Engineer: The target is the biopolymer transporter ExbD, or possibly one domain of it: MLTSTLVTVSAIDVILPKAGGKTENQTSVAVTITENSSFYIDKKEVSAAQLELELLTKVGVNKEKTVVIRGDQNVPYKLVMQVIDIANKNKLKMILAVKGK

The starting design is a 94-residue minibinder: GNEELRMELGKGFSISVRFEGDEQSVKAKSRALMYFSFALIKFLENFDSKEAKELRKELEEILKELEKAEDEYKIFKIMKKLKEIKIKIKKLLQ

Predicted complex (target, then binder):
């Protein structure tokens, strides 16, 4: 690897499949898990009970958007695993975004 | 590195890890490997074959190793194991 280990180029190729085809709001939906155990889809707070339904609505009818899952280092693994499980159960493309520190 | 933390699973389904920032600590690499391994375990739960069960067991052992991973050498060894597991998963998908 000749560049830093920030390898978003490959993830960007997956999220933005073609330069002529899509914008960022058409290519991904962000799920953020805060250290206070809150879930956000993009900028909207959602309850754990509503997380799956709201996420499915946002990814679109054909599940075309990629789910970007964000949690900082202080987020309990259990909460990240909940989001991963939802994405896997529904066969959603997922990118697990990890801060390097 | 990063090629080991991406897996295409068919029909537009994929799992990948993206690091945000210029440096990755051992802790961050361990978290990334844990998340990636867990996502593969959950994917493999969709298969009832003996091969899928064995692969899930290998990934569960990797999760245990990651809890104890405290240096780059241990991370490197685990990434080599993941590379072999990814090859086996690709064969399972054929």

Where does it sit?

Analyst: The binder's second strand pairs with the target's strand through Met94, Leu96 and Val98, and its first helix lies against the target's helix from Tyr77 to Asn88. All structures and binding outcomes here are computed, not measured.

Engineer: The first trial is Glu8Asn/Phe13Pro. Binder Glu8 has no steady contact, while Phe13 rests on target Asn88, Lys91, Leu92 and Met94. How would binding shift?

Analyst: It would probably weaken greatly. Asn8 makes no steady contact either, Pro13 only grazes target Asn88 and Leu92, and the binder moves. Proline lacks a backbone NH and may distort the pairing strand.

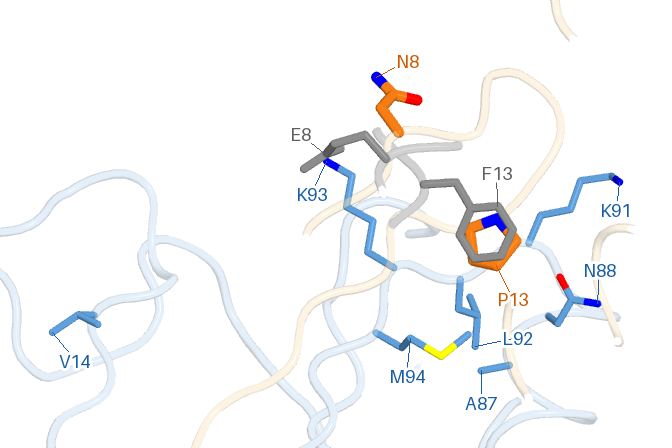
Phe13Pro and Glu8Asn with target Asn88, Lys91, Leu92 and Met94, old side chains in gray, new in orange and target residues in blue. Dashes in these pictures mark polar contacts in a single prediction; a bond that most other predictions lack is treated as absent in the text.

Engineer: Take Gly12Ile/Phe38Tyr. Binder Gly12 brushes target Lys93, and helix residue Phe38 lies on target Met81 and Ile84. Is this a downgrade?

Analyst: Yes, a large predicted downgrade. Ile12 skims target Asn88, and Tyr38 trades target Ile84 for Asp85 in a shifted pose. A hydroxyl may suit this greasy patch poorly, or the loop may need glycine's flexibility.

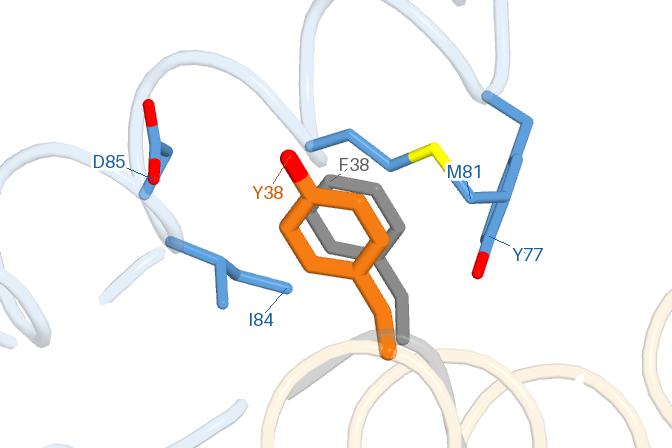
Phe38Tyr with target Met81, Ile84 and Asp85, the old binder overlaid on the new pose.

Engineer: In Asn2Ala/Glu20Ser, binder Asn2 touches target Val7. Binder Glu20 forms a salt bridge with target Arg70, contacts Ala97 and makes backbone hydrogen bonds with Val98 and Gly100. Which way does binding go?

Analyst: Steeply downward in the prediction, with no reliable pose. Serine cannot replace the salt bridge, a plausible cause, though Asn2 changes too.

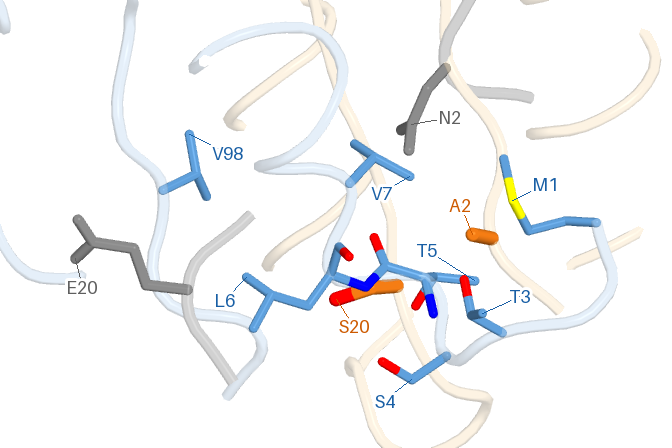
Glu20Ser and Asn2Ala on the earlier pose, with target Thr5, Val7 and Val98.

Engineer: Is Val17Ala/Arg31Thr tighter or looser? Binder Val17 sits on target Leu96, and Arg31 touches target Gln73 and hydrogen-bonds to the Asp72 backbone.

Analyst: Much looser, as modelled. Ala17 scarcely reaches target Leu96, Thr31 meets Val98 instead, and the binder slips from Gly100. Both side chains shrink, probably leaving gaps.

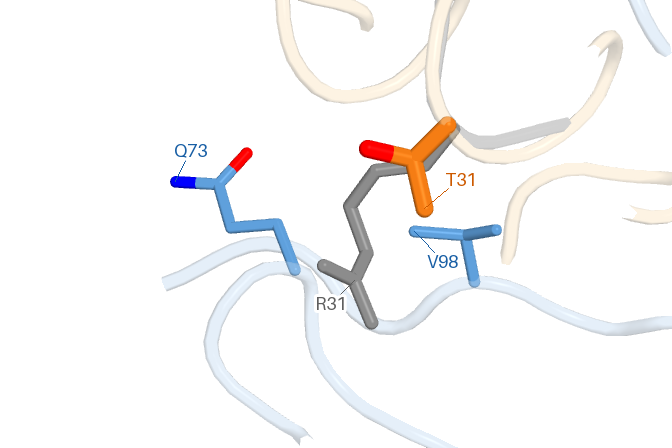
Arg31Thr with target Gln73 and Val98, the old binder overlaid on the new pose.

Engineer: In the binder's loop, Glu23 forms a salt bridge with target Lys101, and Gln24 brushes Gly100. What would Glu23Asn/Gln24Ile do?

Analyst: Binding would likely weaken sharply. Asn23 loses the bridge, Ile24 settles on target Val98, Lys99 and Gly100, and binder Phe13 loses most of its contacts. The new hydrophobic contact may pull the binder out of position.

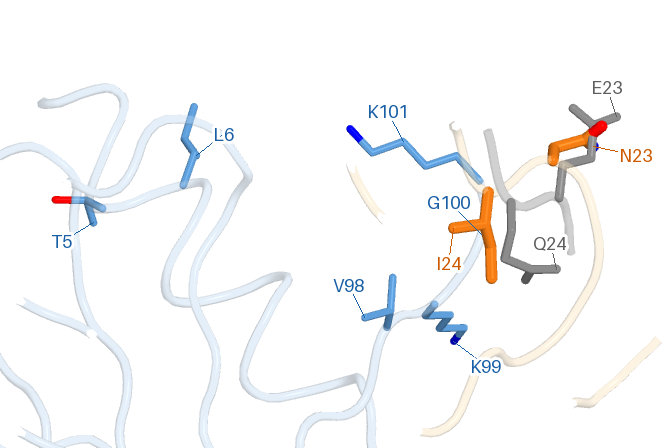
Gln24Ile and Glu23Asn with target Val98, Lys99, Gly100 and Lys101.

Engineer: Binder Ile15 contacts target Met94, and binder Ala28 lies against target Gly100. Is Ile15Trp/Ala28Gln a step down?

Analyst: Yes, a big one by prediction. Trp15 reaches target Ile69, Ile84, Met94 and Leu96 and hydrogen-bonds to Asn88, while Gln28 engages Val98 and the Lys99 backbone. Yet the binder moves and its Phe13 loses contacts, so the added bulk probably doesn't fit the original arrangement.

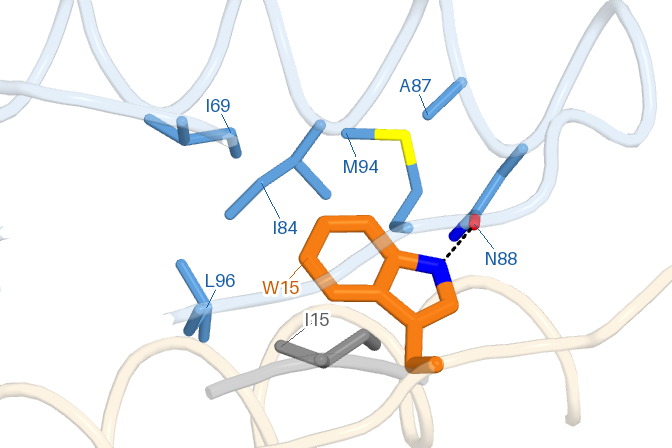
Ile15Trp with target Ile69, Ile84, Asn88, Met94 and Leu96.

Engineer: Arg6Glu/Glu20Arg reverses two charges. Binder Arg6 hydrogen-bonds to target Ser10, and Glu20 pairs with target Arg70. In which direction does binding change?

Analyst: It is expected to deteriorate severely, and no dependable pose emerges. Arg20 would face a like charge in target Arg70. Both trials removing Glu20 lose the pose, which implicates it without isolating it.

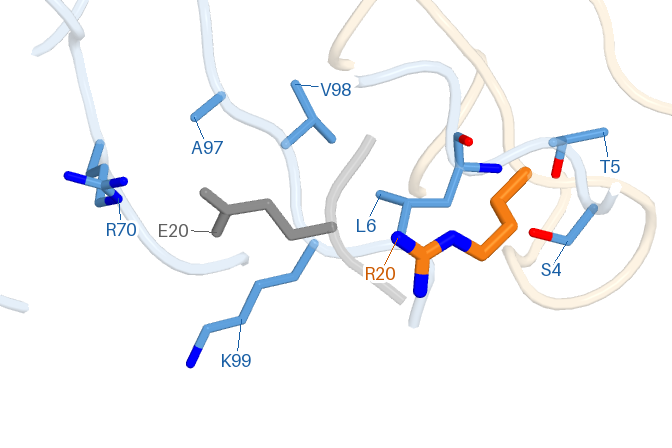
Glu20Arg on the earlier pose, with target Arg70, Ala97 and Val98.

Engineer: Binder Arg18 touches target Thr8, sits near Arg70 and bonds to the Leu96 and Val98 backbone. Binder Phe43 makes a backbone hydrogen bond to target Asn88. Is Arg18Lys/Phe43His tighter or looser?

Analyst: Far looser, in the prediction. Lys18 keeps the backbone bonds and meets target Ile95, while His43 only skims Asn88 as the pose moves. Polar histidine may support the binder's helix less well than phenylalanine.

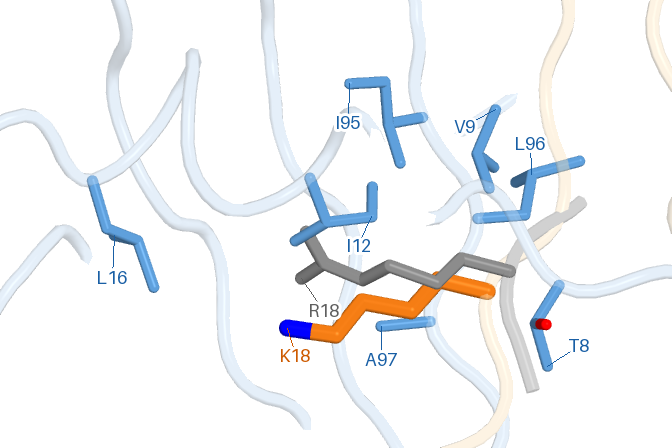
Arg18Lys with target Thr8, Ile95 and Leu96.

Engineer: Binder Gly12 grazes target Lys93, and Ser16 pairs with the backbone of target Met94 and Leu96. How would Gly12Tyr/Ser16Met affect binding?

Analyst: It would probably fall a long way. Tyr12 brushes target Asn88 and Lys91, and Met16 gains Ile95 but loses the Met94 bond. As with Ile12, the pose moves and binder Phe13 loses contacts, suggesting that this loop needs its glycine.

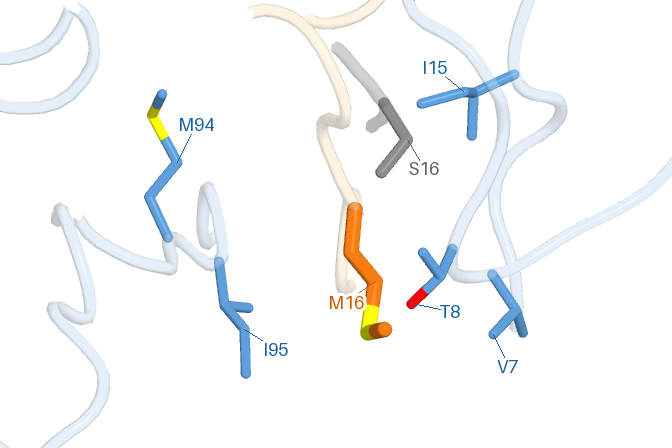
Ser16Met with target Met94 and Ile95, the old binder overlaid on the new pose.

Engineer: Glu23Tyr/Arg31Val replaces the binder's partner for target Lys101 and its partner for Asp72 and Gln73. Is it a downgrade?

Analyst: Yes, a substantial one as computed. Tyr23 hardly meets target Gly100, Val31 keeps only Gln73, and binder Ser25 loses its bonds to Gly100. Valine, like threonine, is short and beta-branched, which may suit this helix position poorly.

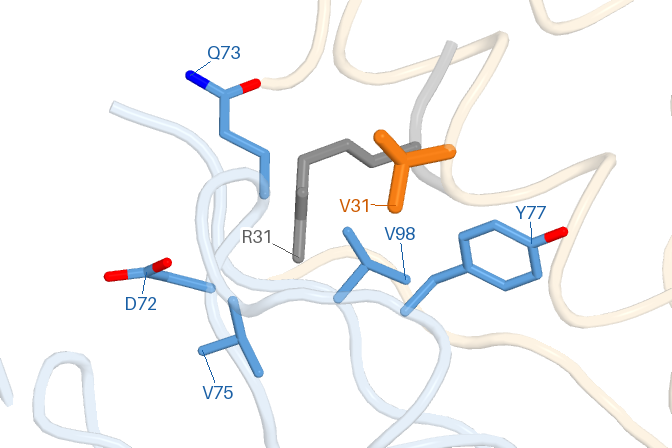
Arg31Val with target Asp72, Gln73 and Tyr77.

Engineer: Consider Phe38Met/Met79Lys. Binder Phe38 rests on target Met81 and Ile84, while Met79, in the binder's third helix, has no steady contact. Which way does binding move?

Analyst: Upward: predicted binding improves, and this becomes the working design. Met38 touches target Tyr77, Val80, Met81 and Ile84. Binder Tyr35 gains target Leu96, and binder Lys42 gains Met81 and Ile84. Flexible, nonpolar methionine probably fits this surface better than either ring. Lys79 stays off the interface, though it could contribute indirectly.

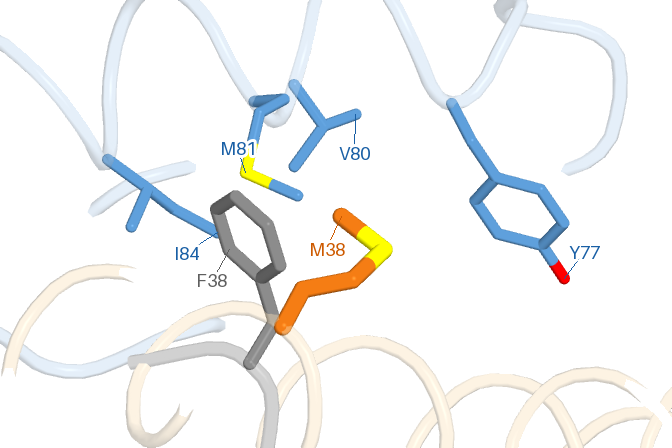
Phe38Met with target Tyr77, Val80, Met81 and Ile84.

Engineer: Binder Leu5 has no steady contact, and Tyr35 now lies on target Tyr77, Val80, Leu96 and Val98. Is Leu5Ile/Tyr35Trp tighter or looser than the working design?

Analyst: Looser, by prediction. Ile5 makes no steady contact, and Trp35 exchanges target Tyr77 for Gly71. The binder slides off target Gly100, perhaps to accommodate the larger ring.

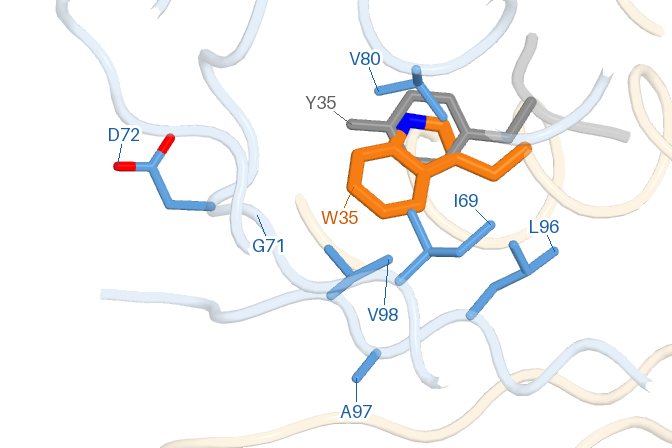
Tyr35Trp with target Gly71, Val80, Leu96 and Val98.

Engineer: What would Arg18Phe/Tyr35Trp do? Binder Tyr35 has those same contacts, and Arg18 pairs with target Leu96 and Val98, close to Arg70.

Analyst: Binding would likely weaken. Phe18 keeps the pairing and meets target Ile95, but Trp35 again swaps Tyr77 for Gly71, and contacts with Gly100 go. The repetition points toward tryptophan.

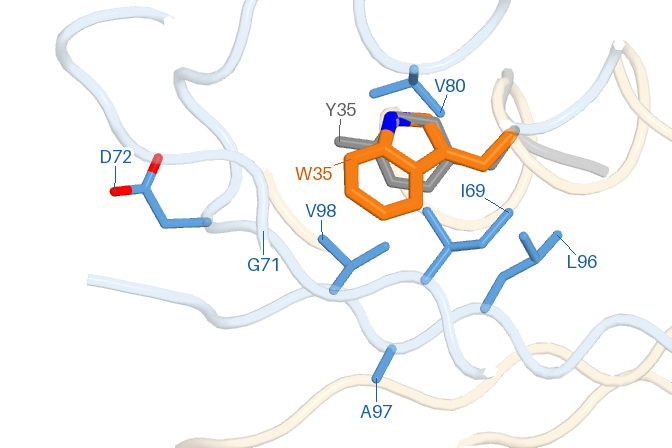
Tyr35Trp with target Ile69, Gly71, Val80 and Leu96.

Engineer: Take Phe13Gln/Arg18Phe. Binder Phe13 covers target Asn88, Lys91, Leu92 and Met94, and Arg18 still neighbors target Arg70. Is this a downgrade?

Analyst: No, a predicted upgrade, and both replacements join the working design. Gln13 touches only target Lys91, while Phe18 lies on Ile95 with its backbone bonds intact. Binder Ala39 gains target Met94 as Ile15 loses it. Phe18 plausibly helps by covering a hydrophobic residue and removing repulsion from Arg70, and glutamine, unlike proline, suits a strand. Neither is tested alone.

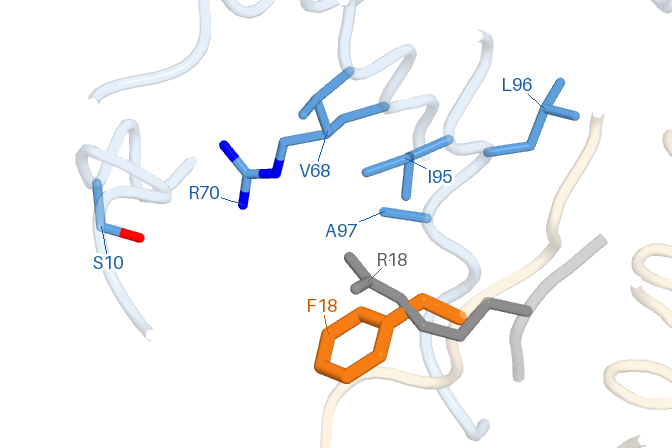
Arg18Phe with target Arg70, Ile95 and Leu96.

Engineer: Lys83Arg/Ile87Arg changes two residues in the binder's third helix, neither in steady contact with the target. Does binding move either way?

Analyst: No directional change is predicted, so the working design stays. Neither arginine engages the target, which likely explains it.

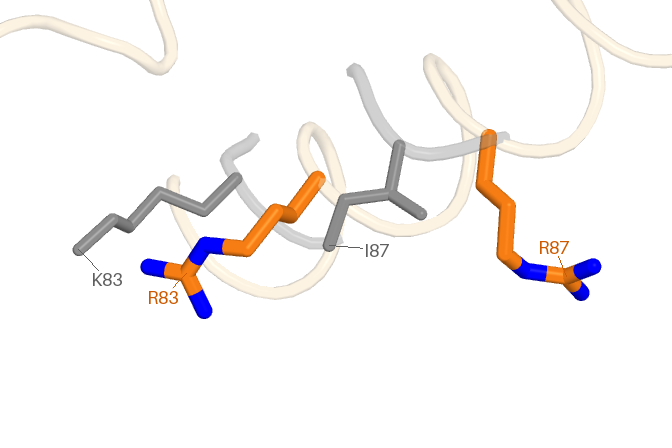
Lys83Arg and Ile87Arg, with no target residue close enough to draw.

Engineer: Is Glu23Asp/Lys83Arg tighter or looser? Binder Glu23 bridges to target Lys101, and Lys83 is off the interface.

Analyst: Neither; predicted affinity roughly matches the working design, which is kept. Arg83 stays clear, and the shorter Asp23 only grazes target Gly100 and Lys101. The salt bridge therefore seems dispensable, and the losses with Asn23 and Tyr23 may reflect their partner replacements or the missing negative charge.

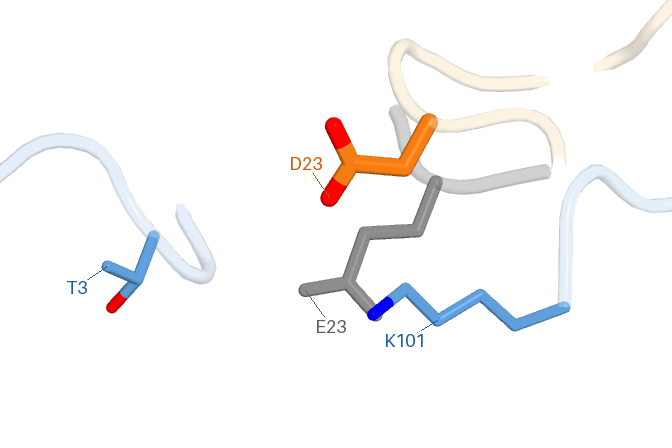
Glu23Asp with target Thr3 and Lys101.

Engineer: Which design is best overall?

Analyst: The one carrying Phe13Gln/Arg18Phe/Phe38Met/Met79Lys, predicted to bind better than the start, with a confidently modelled interface: GNEELRMELGKGQSISVFFEGDEQSVKAKSRALMYFSMALIKFLENFDSKEAKELRKELEEILKELEKAEDEYKIFKIKKKLKEIKIKIKKLLQ

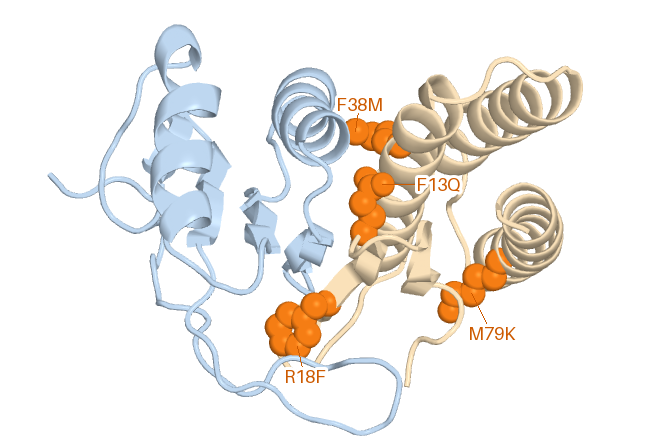
The final complex, with the target pale blue, the binder pale orange and side chains that differ from the start as orange spheres.

Engineer: What does this target want from a binder?

Analyst: The predictions favor a strand whose positions 14, 16, 18 and 20 pair with the target's backbone from Met94 to Gly100. They favor valine at 17 against target Leu96, phenylalanine at 18 over Ile95, and glutamate at 20 opposite Arg70. Position 13 can be polar.

On the binder's helix, they favor small Ala28 beside target Gly100, long Arg31 by Gln73, Tyr35 and flexible Met38 on the hydrophobic surface around Val80, and Lys42 opposite Asp85. Position 23 accepts either acid, and 83 and 87 tolerate arginine.

Replacements always come in pairs, so individual roles remain inferences. The predictions argue against proline in the pairing strand, losing the acid at 20, short branched residues at 31, and extra bulk at 12, 15, 28 or 35, where new contacts tend to come with a displaced binder.